# Swapping side chains on a nanobody against IscX

The target is the Fe-S cluster assembly protein IscX from Chloroflexota: MLDWESSHALARALMVVHPDADLDSLGLEQLNAWILELPGFADDPNLVNDGILTDVLRDWYEEVTLDGAN

The starting nanobody, numbered sequentially along its chain, is: EVQLVESGGGLVQAGGSLRLSCVASGIDIGRRFLAWYRQPPGNERDWVATIVRRNKHYADSVKGRFTVSRDNAKNTLYLQMNSLEPEDTATYYCWDGRDSIWGQGTLVTVSS

In silico complex, binder last:
Amino acid sequence: MLDWESSHALARALMVVHPDADLDSLGLEQLNAWILELPGFADDPNLVNDGILTDVLRDWYEEVTLDGAN
Amino acid sequence: EVQLVESGGGLVQAGGSLRLSCVASGIDIGRRFLAWYRQPPGNERDWVATIVRRNKHYADSVKGRFTVSRDNAKNTLYLQMNSLEPEDTATYYCWDGRDSIWGQGTLVTVSS
Repeated sequence: MLDWESSHALARALMVVHPDADLDSLGLEQLNAWILELPGFADDPNLVNDGILTDVLRDWYEEVTLDGAN
Repeated sequence: EVQLVESGGGLVQAGGSLRLSCVASGIDIGRRFLAWYRQPPGNERDWVATIVRRNKHYADSVKGRFTVSRDNAKNTLYLQMNSLEPEDTATYYCWDGRDSIWGQGTLVTVSS
């Protein structure tokens, strides 16, 4: 289930759909748009806020950096 | 152990400026997903700004007035707050997103 409260699942889905994304240049508006386009996303687009988007972005950074950061 | 300690809060007149600091220990601040949040009196904690690597993001309510930055040599995160308004009155917290560590907060009061 992909919804605004599933930030880790959203991050993993975004990694699959956007494997070459440059997270260092990604804006929150673009992140929002990409989440709304994810297959299986099922939540009200109007419930998003910047805190939700920050949590998703944080989890996405963690997914892409864990294998190489340590 | 990881610790974050905020400072720089105080009383300031509307239109004024403050610079908040968040000194980190136990982590390398330059390699972390960091954010500032604020909690107005009687309200929920709201996101203010994020810095990670080269990427900076701001809440719409502070965009153009606040600037997040960091000094890796001092292991310190900053929030420069300009053109302060009474609605900016809150306790400000820094947050390390990797370990979900919060500082103790620093109170900013903006008077009219």

Every structure and binding change here is computed rather than measured.

## 1. F33Y

The binder's F33, in CDR1, rests against the target's helical residues T54, L57, R58 and Y61. Does F33Y weaken or strengthen the predicted grip? It weakens it.

The mutant has no reliably predicted position on the target. Tyrosine adds only a hydroxyl, so this spot may lack room for a polar tip.

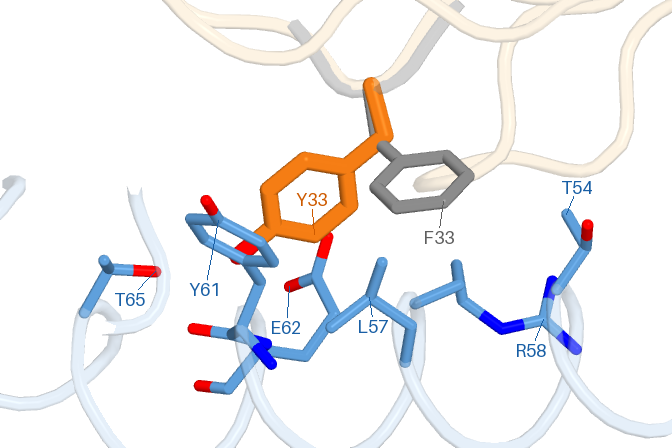
F33Y overlaid on the earlier pose, with the old side chain in gray, the new in orange, and target residues including T54, L57, R58 and Y61 in blue. Each close-up shows one of several predicted models, with close polar atoms joined by dashes; the discussion ignores those that don't recur across predictions.

## 2. R32S+H57Y

In CDR1, R32 has no steady target contact, while CDR2's H57 hydrogen-bonds to the backbone of target L26 and touches target G27, L28 and L57. How does R32S+H57Y affect the computed favourability of binding? It goes down.

The new complex is uncertain. Tyrosine may be too bulky here, but the two swaps cannot be judged separately.

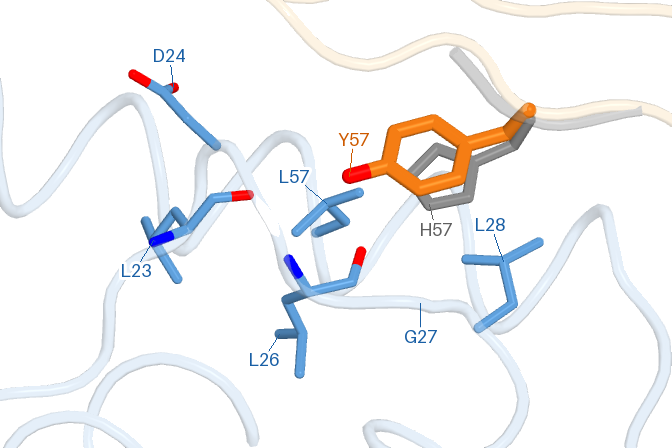
H57Y overlaid on the earlier pose, near target L26, G27, L28 and L57.

## 3. R98V

R98, in CDR3, forms a salt bridge with target E62. Which way does predicted affinity move with R98V? Downward.

No dependable binding arrangement emerges. A short, branched valine probably cannot reach the target helix as arginine does.

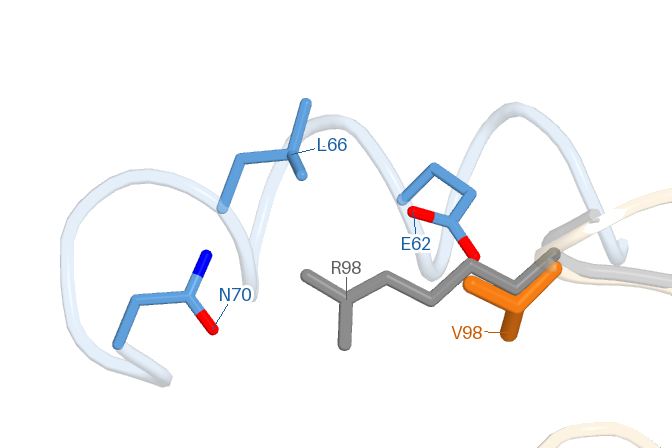
R98V overlaid on the earlier pose, with target E62, L66 and N70.

## 4. A59H

CDR2's A59 makes no lasting contact with the target. Is complex formation predicted to be favoured or disfavoured by A59H? Disfavoured.

The mutant's placement is unclear, and the contacts do not explain the loss.

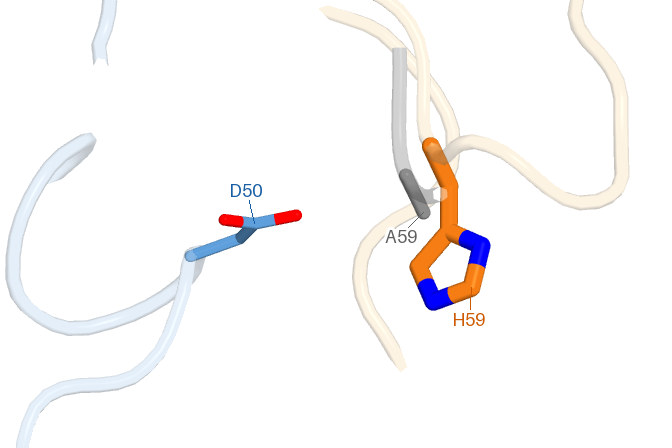
A59H beside target D50.

## 5. R53K+R54N

CDR2's R53 and R54 both form salt bridges with target D24, and R53 also touches target Y61. What does R53K+R54N do to modelled binding? It weakens it.

The new contacts cannot be established. Removing one positive charge and shortening the other side chain plausibly loosens the hold on D24, though either swap could be responsible.

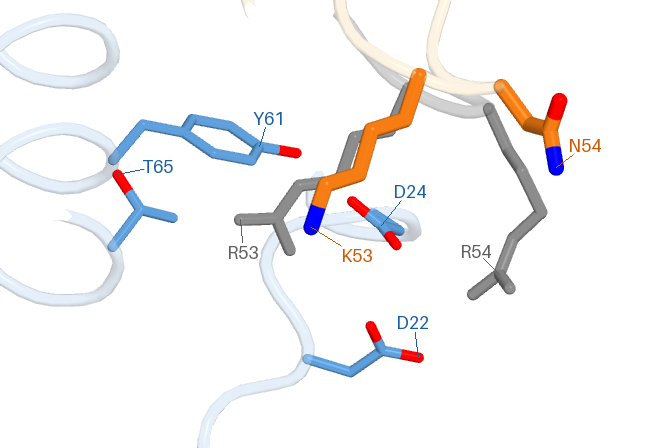
R53K+R54N overlaid on the earlier pose, with target D22, D24, Y61 and T65.

## 6. R54Y

This time only the binder's R54, a partner of target D24, changes. Does R54Y tighten or loosen the predicted grip? It loosens it.

How the mutant sits is unresolved, but a neutral ring is probably a poorer match for aspartate than a positive charge.

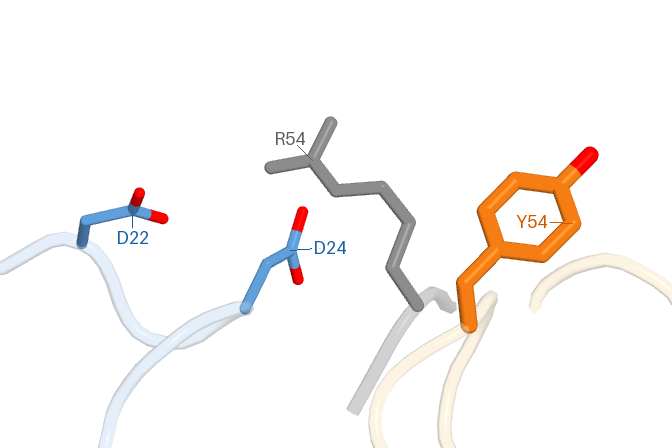
R54Y overlaid on the earlier pose, near target D22 and D24.

## 7. T50D

CDR2's T50 just grazes target T54. What happens to the computed favourability of binding with T50D? It falls, so the starting design is still the running best.

There is no trustworthy complex to inspect. One possibility is that aspartate sheds water on binding without finding a positive partner.

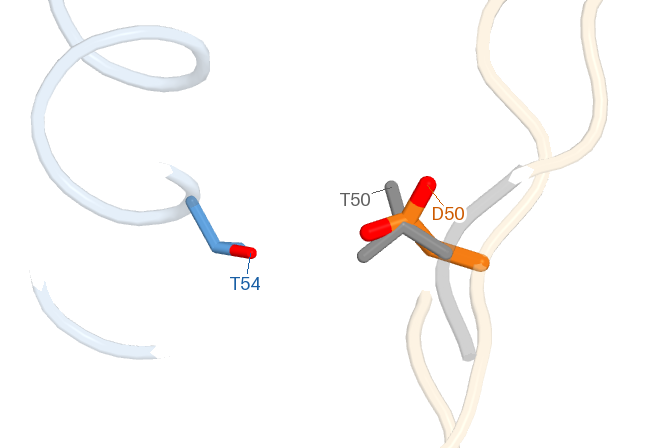
T50D overlaid on the earlier pose, beside target T54.

## 8. S100E

S100, in CDR3, has no consistent partner on the target. Where does predicted affinity go with S100E? Upward, and this mutant becomes the running best.

The new E100 forms a salt bridge with target R58. Glutamate seems to supply the reach and charge to engage an arginine already held by the binder's F33, W95 and G97 backbone.

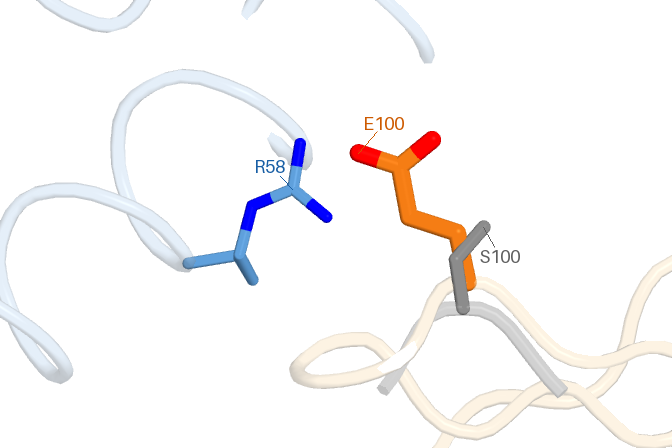
S100E with target R58.

## 9. W95Y

CDR3's W95 lies against target R58. Does W95Y favour or disfavour complex formation in the prediction? It disfavours it.

The mutant cannot be placed with confidence. Arginine often stacks on aromatic rings, and tyrosine may offer too small a face compared with tryptophan.

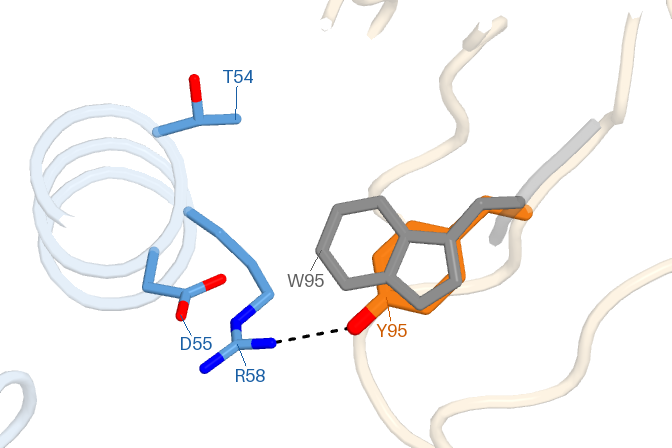
W95Y with target T54, D55 and R58.

## 10. F33D+W95D

The binder's F33 and W95 both touch target R58, and F33 also meets target T54, L57 and Y61. What does F33D+W95D do to predicted binding? It weakens it greatly.

No convincing complex is found. Acids might seem natural partners for R58, but charge apparently cannot replace the two rings' broad packing. Each swap's share of the loss is unknown.

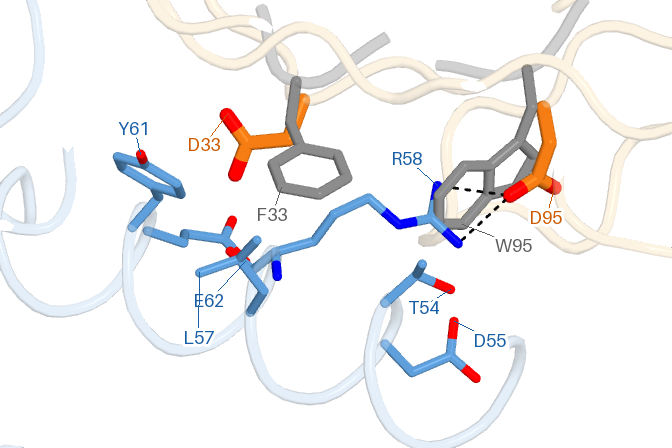
F33D+W95D with target T54, D55, L57, R58, Y61 and E62.

## 11. R98F

In the running best, R98 still touches target E62, though without its earlier salt bridge. Which way does computed affinity move with R98F? Sharply upward, and F98 joins E100 in the running best.

F98 keeps contact with target E62 and adds R58 and Y61. A large, flat ring probably covers this helix face well. Since valine fared poorly in the starting design, size and shape seem to matter beyond hydrophobicity alone.

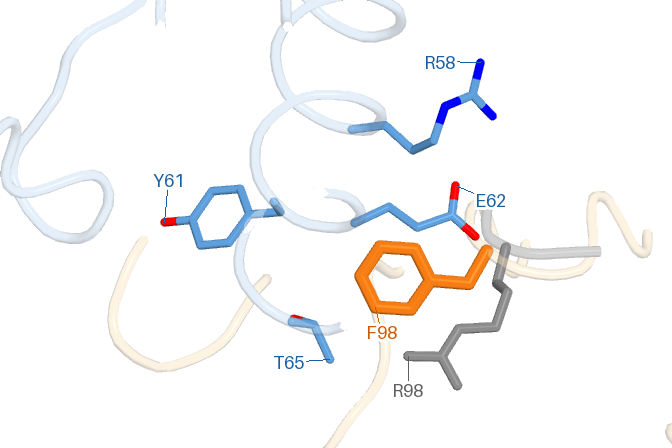
R98F with target R58, Y61, E62 and T65.

## 12. R54K

The binder's R54 now only brushes target D24. Does R54K weaken or strengthen the predicted grip? Neither: it is essentially unchanged, and the running best keeps arginine.

Lysine makes the same glancing contact. Alongside the earlier tyrosine and asparagine mutants, this suggests that positive charge matters more here than exact shape.

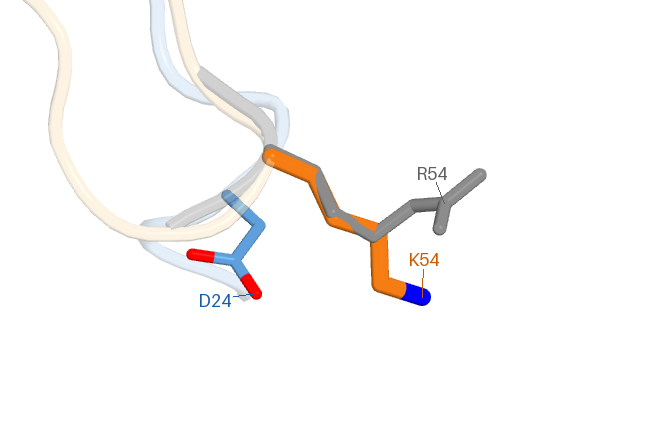
R54K beside target D24.

## 13. H57R

The binder's H57 hydrogen-bonds to the backbone of target L26 and leans on G27 and L28. How does H57R affect the modelled favourability of binding? It goes down.

Arginine bonds to the backbones of target S25 and L26 but gives up the packing against G27 and L28. The extra polar contact apparently does not repay that loss.

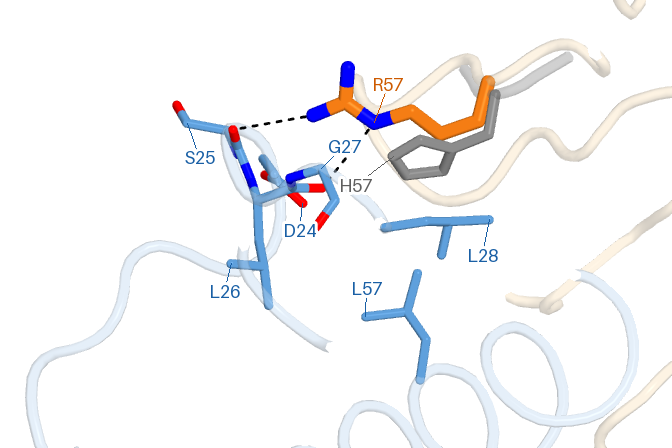
H57R with target S25, L26, G27 and L28.

## 14. W95Q

The binder's W95 still sits against target R58. In which direction does W95Q send predicted affinity? Downward.

Glutamine finds no steady contact, and target R58 also loses its hydrogen bond to the binder's G97 backbone and its salt bridge to E100. Tryptophan may hold the arginine in position for those partners.

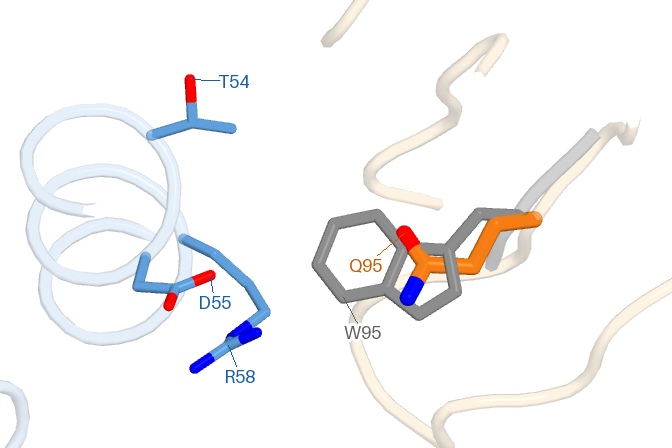
W95Q with target T54, D55 and R58.

## 15. H57L+A59K

The binder's H57 meets target L26, G27 and L28, while A59 now skims target D50. Is complex formation expected to be favoured or disfavoured by H57L+A59K? Strongly favoured, and both swaps enter the running best.

The new leucine packs against target L28 alone, without the backbone hydrogen bond. K59 only grazes target D50, and binder R54 settles back against target D24. Leucine may suit the nonpolar L28, and lysine may attract D50 at a distance, but neither swap can be credited on its own.

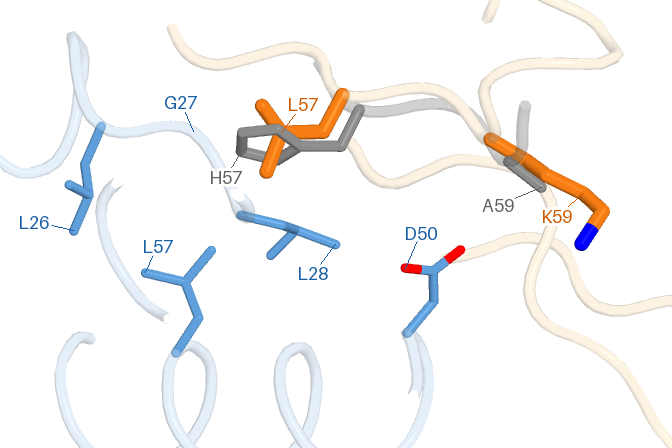
H57L+A59K with target L26, G27, L28, D50 and L57.

## 16. L57W

The binder's L57 rests on target L28. What does L57W do to computed binding? It weakens it severely.

Tryptophan touches target L28 and also reaches the target's own L57, so contacts alone do not explain the drop. The bulky ring may fit awkwardly, which would agree with the earlier mutant carrying tyrosine here.

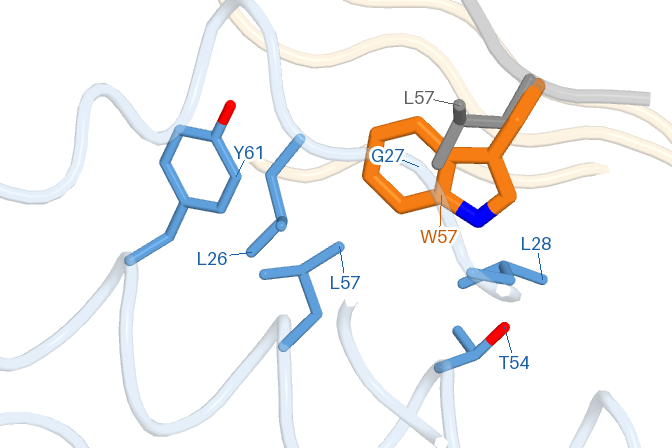
Binder swap L57W with target L26, G27, L28, T54, L57 and Y61.

## 17. L57E+E100D

The binder's L57 touches target L28, and its E100 pairs with target R58. Does L57E+E100D strengthen or weaken the predicted grip? It weakens it.

E57 contacts target G27 instead of L28, and D100 has no steady partner. Glutamate probably suits the nonpolar patch poorly, while aspartate seems too short for the salt bridge. Either or both could explain the loss.

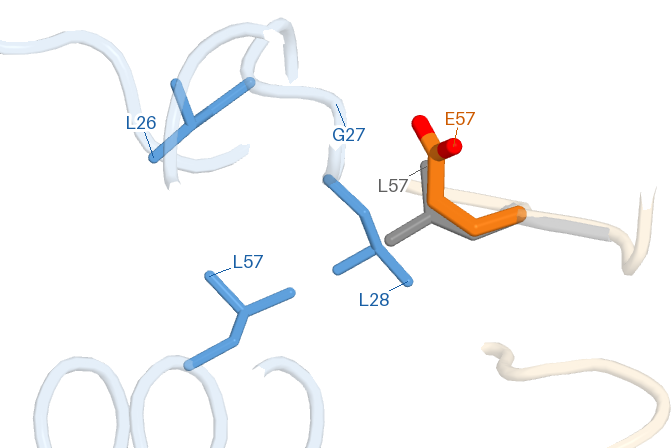
L57E with target L26, G27, L28 and L57.

## What IscX wants from a binder

The overall best design carries H57L+A59K+R98F+S100E. It has a confidently modelled interface and is predicted to bind far better than the start.

Its sequence is: EVQLVESGGGLVQAGGSLRLSCVASGIDIGRRFLAWYRQPPGNERDWVATIVRRNKLYKDSVKGRFTVSRDNAKNTLYLQMNSLEPEDTATYYCWDGFDEIWGQGTLVTVSS

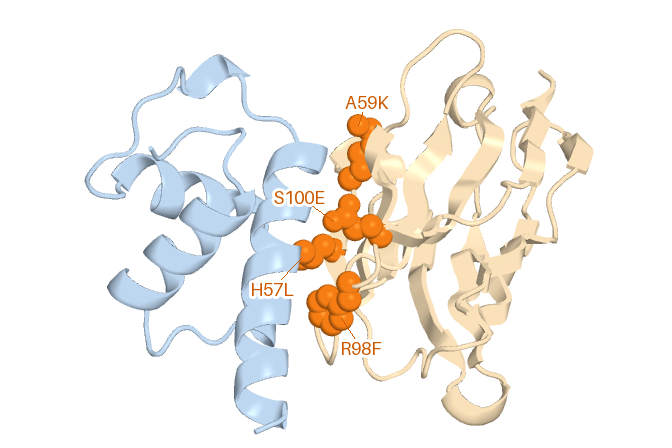
The final complex, with the target in pale blue, the binder in pale orange and the side chains changed by H57L+A59K+R98F+S100E as orange spheres.

The predictions favour aromatic cover over the target helix from T54 to E62, with phenylalanine at binder positions 33 and 98 and tryptophan at 95. Target R58 is the hub: it touches all three rings, hydrogen-bonds to the binder's G97 backbone and pairs with a glutamate at 100.

Near target D24, they favour positive side chains at binder positions 53 and 54, with lysine serving as well as arginine at 54. Leucine at binder position 57, facing target L28, is favoured together with lysine at 59, near target D50. The binder's W47 and V52 add packing, and N55 bonds to the backbones of target L23 and L26, though no mutant tests these three.

The predictions argue against a hydroxyl on the binder's ring at 33, smaller side chains at 95, valine at 98, aspartate at 50, tyrosine at 54, histidine at 59, and arginine or tryptophan at 57. Glutamate at 57 and aspartate at 100 also look unpromising, though they appear only as a pair.